The target is a LysR family transcriptional regulator from Pseudomonadota, possibly a single domain of it.

Target sequence: MEIDEDMTLKKIQTVLAFMRCGNLSKTAAEMQLSNVSVHKALHSLESALRCPLFKNEGRNLIPLKSAYVFEERAQKIVQDIFITVNKTREA

Starting minibinder sequence: SPNGFSEKELSLYAAFLEYLRDQVKKDSAEVADLLLKLARMLKEGASREEILEQIEKIEKAVEKDVEKLPEEAKKMIKQVVQELKNN

Computed backbone of the complex, before any changes:
């Protein structure tokens, strides 16, 4: 099983930033992206996973249970990437 | 694609337009309906000329309802339509 090419580290980090920030505008500011680009990243990652992570509720974009599962696992992946970079540079 | 975007990119823009429709539907039914129609046109493979015509209708409706629409929604509408025009 291959990881979908549209599942990029930047999109993963964008989803994690959204989980921390709680809305598109704050996420866009943190990631230095437009609101359109943040929304596209979230939706693109859902498509790559073939699994919804968020739902529209009124004017809010609300995390589903799947988003919390993804967040827990993805945080560890991102952390391990940073550890790998640091360990490689210390070699 | 007749629009210079891949089907995946068009689907992402359509999803954002549906999100915007939900943001504004209580403020302007006309703007909301036009945004949703544009989203459907993108998913159905409408021509670039048809897309630009729909964008013009959206821009005119936004200007007409400028005082009724939230500032952030107007900003996001301007961003997405400009990106669609820049292809």
């Amino acid at each position: 099983m291959e990881i979908d090419e549209d599942m990029t580290l930047k999109k993963i980090q964008t989803v994690l930033a959204f989980m921390r920030c709680g809305n598109l505008s704050k996420t866009a500011a943190e990631m230095q992206l437009s609101n359109v680009s943040v929304h596209k990243a979230l939706h693109s990652l859902e498509s790559a996973l073939r699994c919804p992570l968020f739902k529209n509720e009124g004017r809010n974009l609300i995390p589903l249970k799947s988003a919390y599962v993804f967040e827990e696992r993805a945080q560890k992946i991102v952390q391990d990437i940073f550890i790998t970079v640091n360990k490689t540079r210390e070699a | 694609s007749p629009n210079g975007f891949s089907e995946k990119e068009l689907s992402l823009y359509a999803a954002f337009l549906e999100y915007l429709r939900d943001q504004v539907k209580k403020d302007s039914a006309e703007v909301a309906d036009l945004l949703l129609k544009l989203a459907r046109m993108l998913k159905e493979g409408a021509s670039r000329e048809e897309i630009l015509e729909q964008i013009e209708k959206i821009e005119k409706a936004v200007e007409k309802d400028v005082e009724k629409l939230p500032e952030e929604a107007k900003k996001m509408i301007k961003q997405v339509v400009q990106e669609l025009k820049n292809n």

All structures and binding effects described here are predicted by computation, and none was measured in a laboratory.

What happens when the binder takes A15H in helix 1, with M76H and Q79W in helix 4? Predicted binding falls far below the starting design, the first baseline. Ala15 rested against target His43, Met76 against Asn35, and Gln79 skimmed Ser34, Asn35 and Val36. The variant has no reliable placement, perhaps because the new rings crowd the interface.

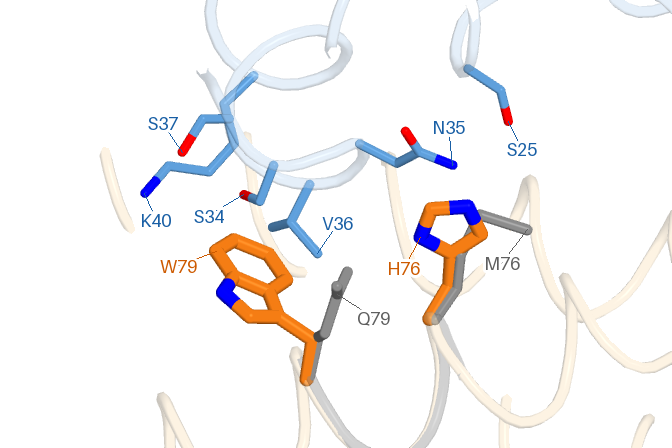
M76H and Q79W on the earlier pose near target Ser34, Asn35 and Val36, with old side chains gray, new ones orange and target residues blue. Only one of the repeated predictions is pictured each time, with dashes for its possible hydrogen bonds; a bond that most other predictions lack is treated as absent in the text.

How does S11H fare in helix 1? The swap is predicted to be tolerated, with no real gain, so the baseline stays. Ser11 only grazes target His43, and histidine finds no lasting partner, so little seems to be at stake.

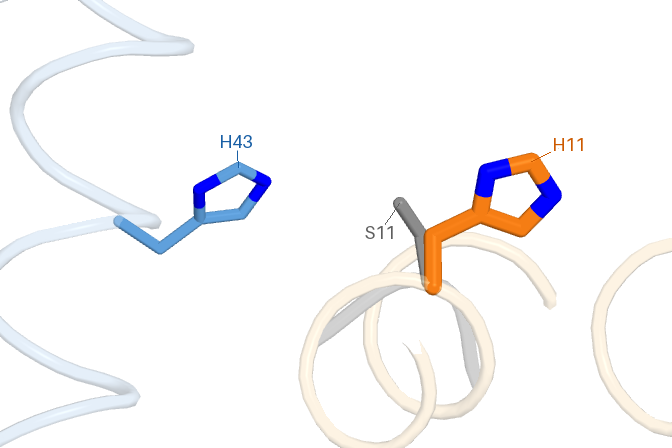
S11H beside target His43.

What about L12E and Y19F, both in helix 1? Predicted affinity increases, and this variant becomes the baseline. Glu12 keeps leucine's packing against target Lys40 and His43, and hydrogen-bonds to Ser44 instead of just leaning on it. An acid plausibly suits this polar patch. Phe19 meets target Leu24 and His39 as tyrosine did, without a hydroxyl to accommodate. Either swap could be responsible.

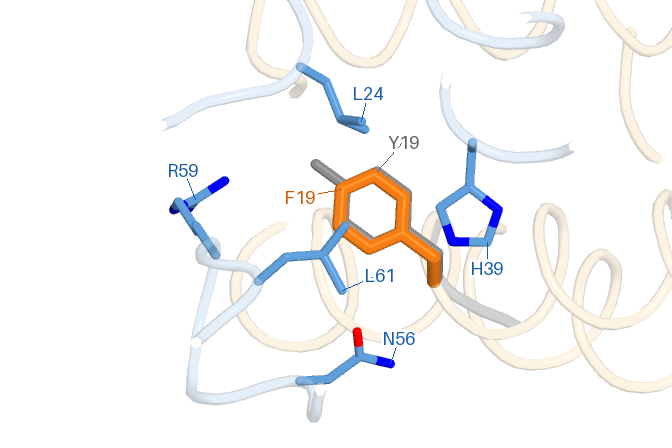
Y19F near target Leu24 and His39.

How do E12K and Y13I compare in the same helix? They score below the baseline. Lys12 still lies against target Lys40 and His43, but loses the Ser44 bond and brings like charge toward Lys40. Ile13 hardly reaches Lys40, whereas tyrosine hydrogen-bonded to it and covered Val36 too. A new salt bridge from binder Glu9 to Lys40 apparently cannot compensate.

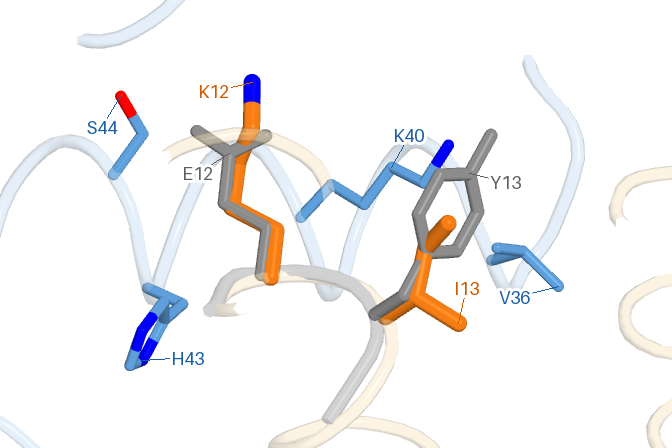
E12K and Y13I with target Val36, Lys40, His43 and Ser44.

What does F19W do? The variant is predicted to bind worse. Tryptophan touches the same target residues, Leu24 and His39, but binder Asp22 loses its hydrogen bond to Asn56, while binder Gln23 gains one to the Gly58 backbone. The larger ring may nudge its neighbors out of position.

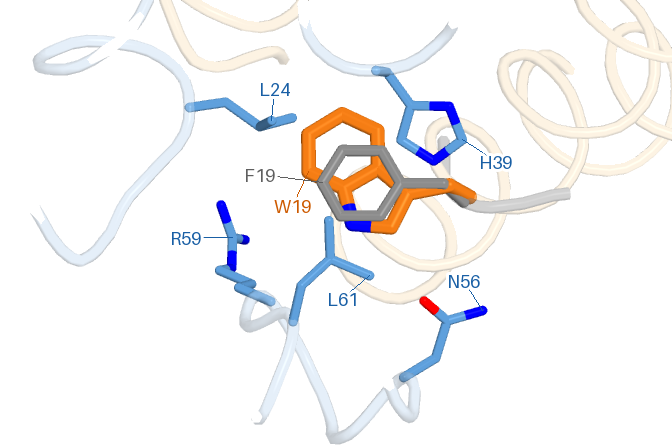
F19W near target Leu24 and His39.

And Y13Q together with A15N? Predicted binding is reduced. Gln13 gives up tyrosine's hold on target Lys40 and only brushes Val36, while Asn15 trades alanine's packing on His43 for a faint contact with His39. The binder shifts and its hydrogen bonds to Ser44 and Asn56 vanish, suggesting that one or both original residues help seat helix 1.

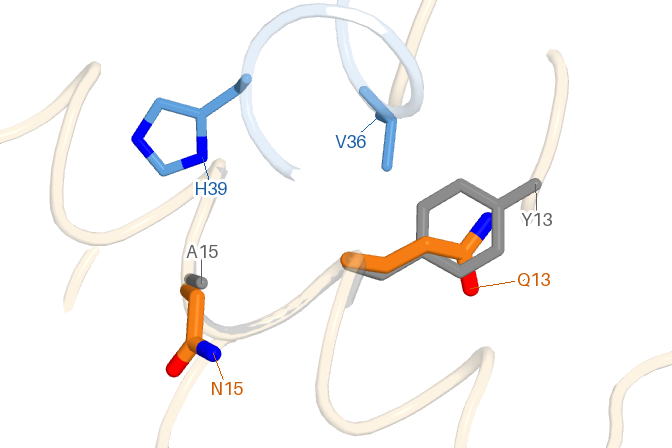
Y13Q and A15N near target Val36 and His39, with the old binder laid onto the new pose.

What follows from K8L in helix 1, plus E72H and V80P in helix 4? The set is predicted to be severely damaging. Lys8 lay against target Asp6, Glu72 lightly met Ser25 and Asn35, and Val80 brushed Val36. Now no dependable binding arrangement emerges. Leucine removes a charge that complements Asp6, and proline may distort helix 4.

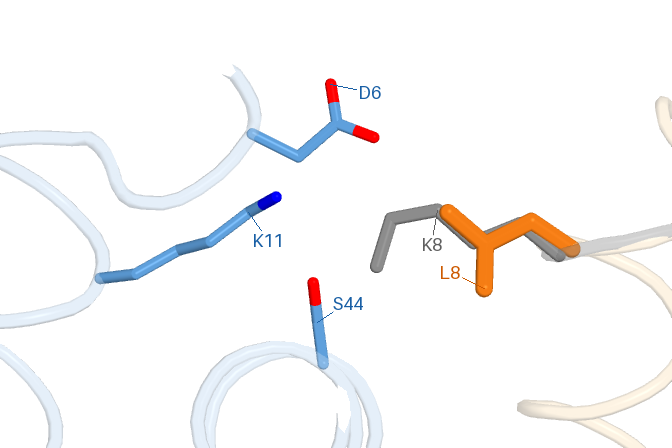
K8L on the earlier pose, near target Asp6, Lys11 and Ser44.

What if those helix 4 positions take E72R and V80N? Predicted affinity decreases sharply, and the binder's placement is uncertain. The light contacts of Glu72 and Val80 hardly explain so large a loss. Charge reversal near target Ser25 and Asn35 could matter, as could a polar amide beside nonpolar Val36.

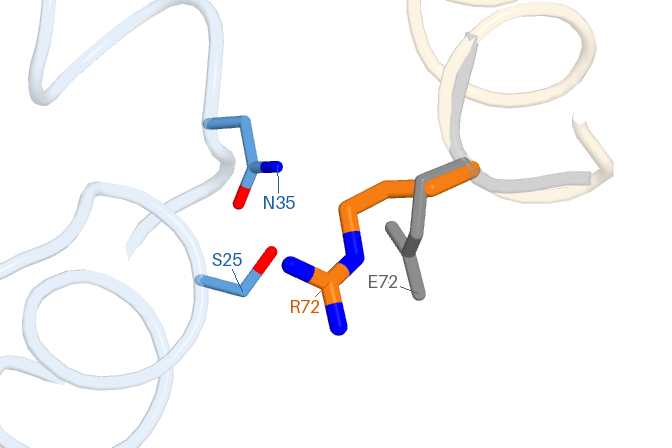
E72R on the earlier pose, near target Ser25 and Asn35.

Where does P70N in a loop, with E83V in helix 4, leave the binder? It scores below the baseline. Position 70 just skims target Arg59 with either residue. Glu83, however, formed a salt bridge with target Lys40, and valine makes no lasting contact, so the lost charge pair is the likelier cause.

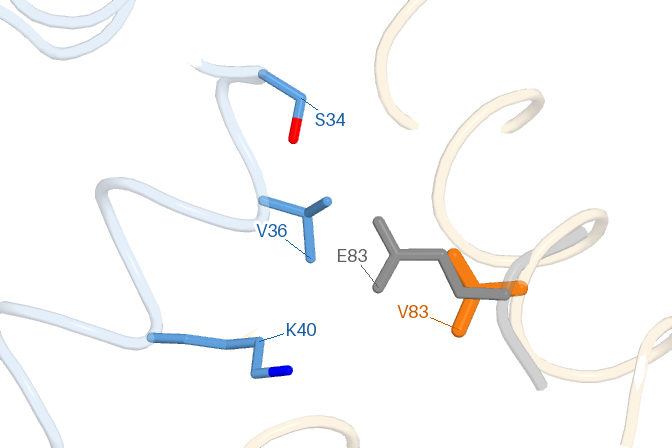
E83V near target Val36 and Lys40.

How does the binder respond to D27F in helix 1, with Q79M and V80L in helix 4? It is predicted to bind much worse, without a trustworthy placement. Phenylalanine cannot replace Asp27's salt bridge to target Arg59. The other swaps put methionine beside polar target Ser34 and Asn35 and more bulk beside Val36. Their separate effects are unknown.

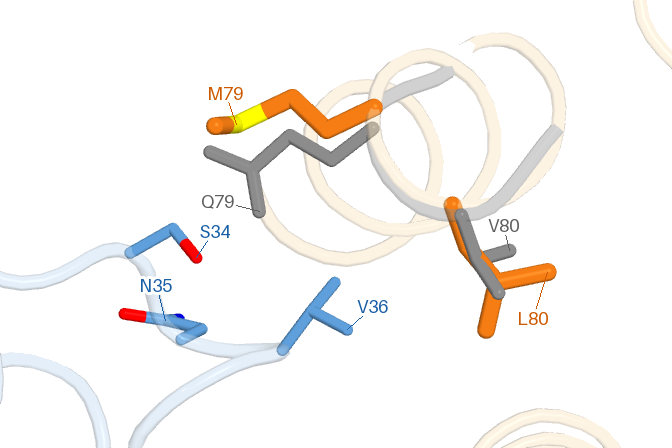
Q79M and V80L on the earlier pose, near target Ser34, Asn35 and Val36.

What comes of S11F and Q23R in helix 1, plus E72L in helix 4? Predicted affinity decreases. Phe11 and Leu72 remain as marginal as the residues they replace. Arg23 retains packing on target Arg59 and a bond to its backbone, but loses another hydrogen bond there and sets two positive charges together, which may be the main cost. Binder Asp22 also lets go of Asn56.

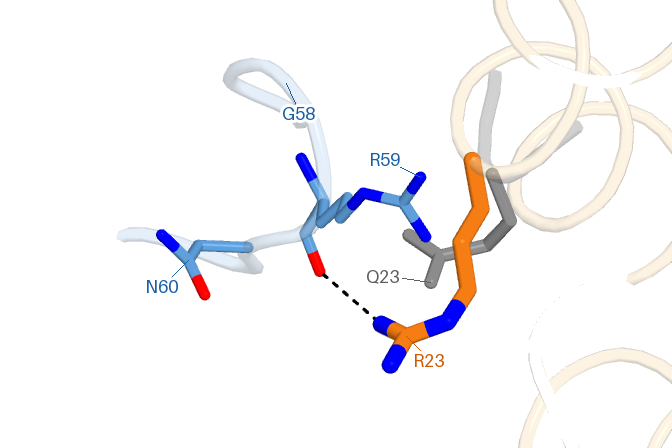
Q23R beside target Gly58, Arg59 and Asn60.

What is the effect of K8F with F19Y, which restores the starting tyrosine? The pair is predicted to be damaging. Phe8 loses lysine's contact with target Asp6. Tyr19 still packs against Leu24 and His39, but binder Glu12 no longer bonds to Ser44. This fits a preference for Phe19, though the loss of Lys8 could equally explain it.

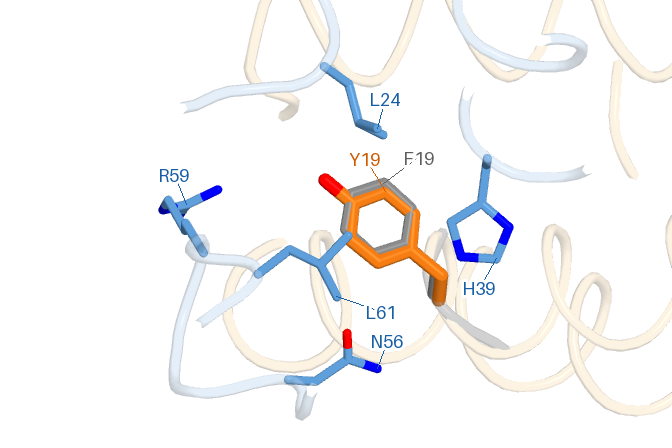
F19Y near target Leu24 and His39.

How does Q79E alone perform in helix 4? Predicted binding is improved, giving a new baseline. Where glutamine was only loosely in touch, glutamate hydrogen-bonds to target Asn35 and to the backbone of Asn35 and Val36. These lie at the start of a helix, where free backbone NH groups typically welcome negative charge. That apparently outweighs losing the bond from binder Glu12 to Ser44.

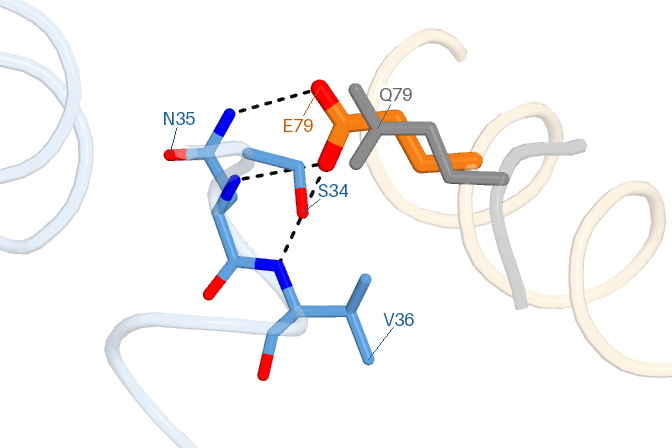
Q79E with target Ser34, Asn35 and Val36.

What about D22N in helix 1? It scores above the baseline and is carried forward. Asp22 by now only grazes target Asn56 and Gly58, and asparagine does the same while also brushing Arg59. Binder Ser11 gains a hydrogen bond to His43 some distance away, but the local contacts offer no clear explanation.

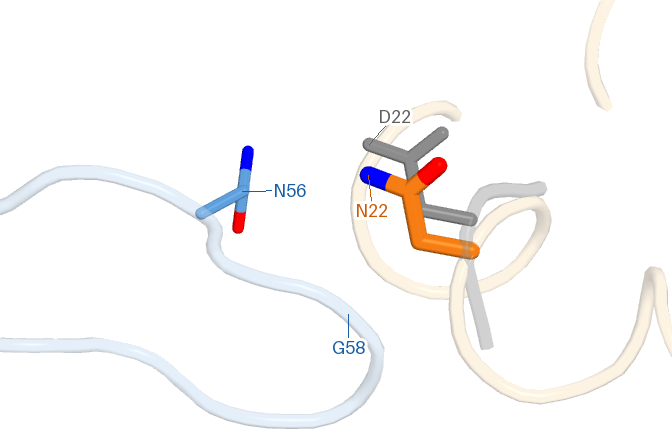
D22N near target Asn56 and Gly58.

What happens with E79R? Predicted binding is greatly reduced. Glu79's packing on target Ser34 and its bonds to Asn35 and Val36 all disappear, and arginine finds no stable partner. Helix 1 also loses contacts with His43 and a hydrogen bond to Lys40, although binder Glu12 gains a salt bridge there. A positive charge probably suits the start of the target helix poorly.

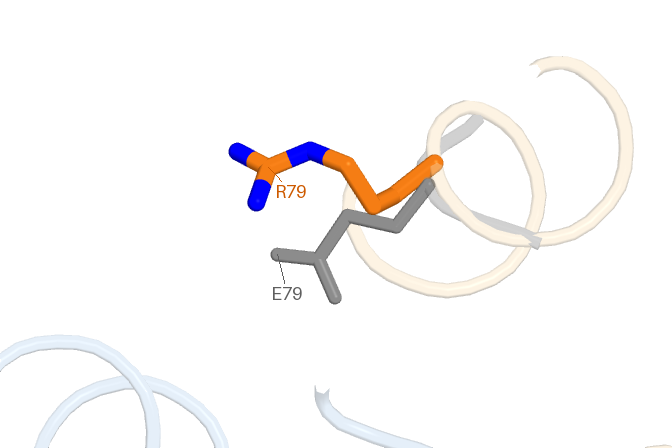
E79R, with the old binder laid onto the new pose and no target residue close enough to draw.

How do S11D and K26D in helix 1, with A46K in a loop, turn out? Together they are predicted to be advantageous, and all join the baseline. Asp11 keeps serine's hydrogen bond to target His43, possibly strengthening it through charge. Position 26 still only skims target Arg59, but now with opposite charge. Position 46 has no lasting target contact either way. No single swap can be credited.

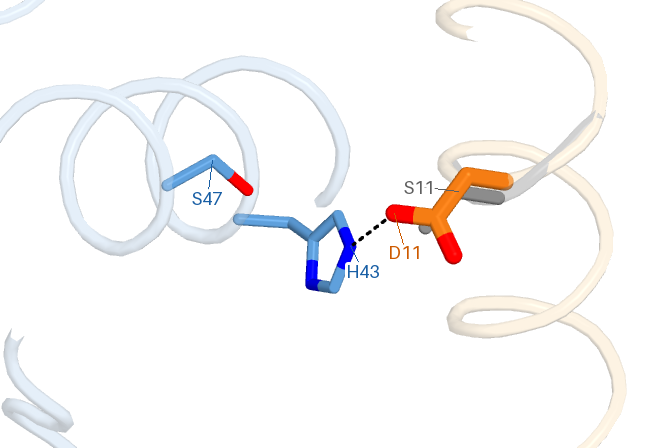
S11D near target His43 and Ser47.

What does E79Y bring? The variant scores far below the baseline. Tyrosine only grazes target Asn35, forfeiting glutamate's hydrogen bonds, and helix 1 loses its bonds from Asp11 to His43 and Tyr13 to Lys40. Both arginine and tyrosine are larger than glutamate and lack its negative charge, so size and charge may each matter.

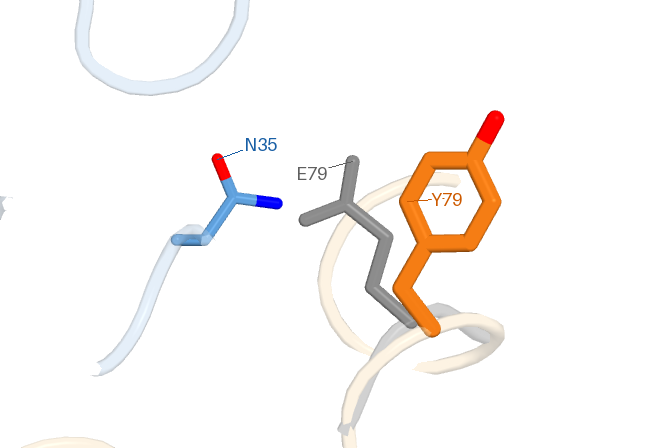
E79Y near target Asn35, with the old binder laid onto the new pose.

And L20A in helix 1, paired with V66P in a loop? This variant is predicted to bind better and takes over as the baseline. Neither position holds a target contact before or after, so contacts do not explain it. A change in the binder's own packing or loop stiffness is possible.

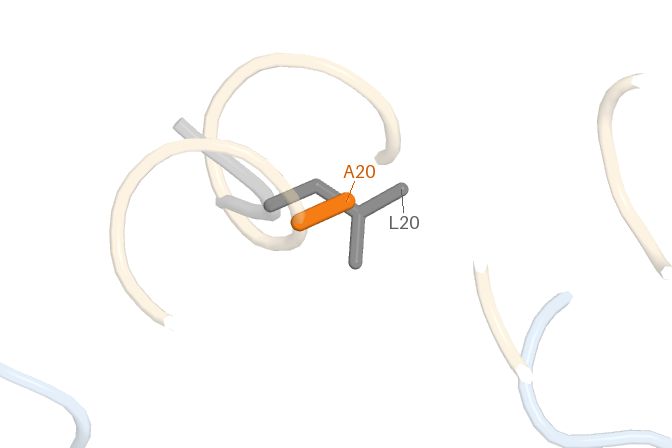
L20A, with no target residue close enough to draw.

What do E12Y, Y13E and F19H do to helix 1? Predicted affinity drops steeply. Glu12 lay against target Lys40 and His43, Tyr13 against Val36 and Lys40, and Phe19 against Leu24 and His39. None of the replacements keeps a steady contact, and the binder moves, suggesting that this face anchors it.

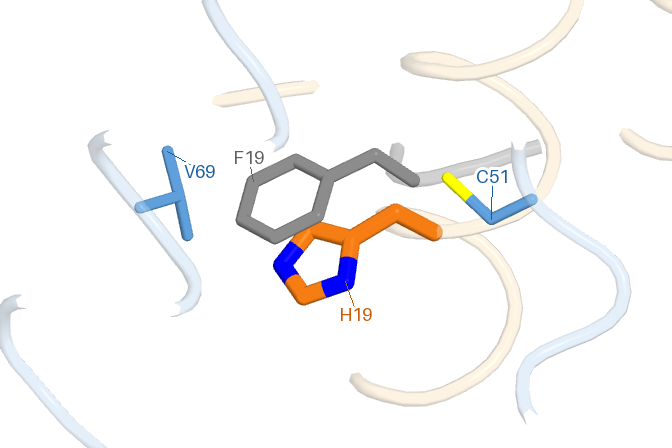
F19H with target Cys51 and Val69, with the old binder laid onto the new pose.

Which design comes out best? It carries S11D, L12E, Y19F, L20A, D22N, K26D, A46K, V66P and Q79E, and is predicted to bind far better than the start, with a confidently modelled interface.

Final sequence: SPNGFSEKELDEYAAFLEFARNQVKDDSAEVADLLLKLARMLKEGKSREEILEQIEKIEKAVEKDPEKLPEEAKKMIKEVVQELKNN

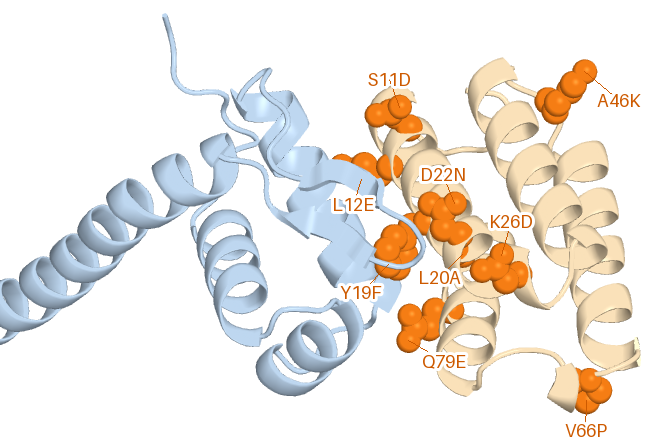
The final complex, with the target pale blue, the binder pale orange and side chains that differ from the start as orange spheres.

What does this target want from a binder? The predictions favor an aromatic center on helix 1: Tyr13 against target Val36 and Lys40, Phe16 against Asn35, Val36 and His39, and Phe19 against Leu24 and His39, with small Ala15 by His43. Around it they favor polar partners: binder Lys8 near target Asp6, Asp11 and Glu12 at His43, and Gln23 and Asp27 at Arg59.

On helix 4, the clearest predicted preference is Glu79, bonding to the backbone of target Asn35 and Val36. Binder Glu83 pairs with Lys40 and Glu72 bonds to Ser25, while nonpolar Met76 and Val80 cover Asn35 and Val36. The predictions argue against arginine or tyrosine at 79 and tryptophan at 19. Less certainly, since these swaps came in groups, they disfavor replacing Tyr13, removing salt bridges, placing positive charges beside target Lys40 or Arg59, and putting proline in helix 4.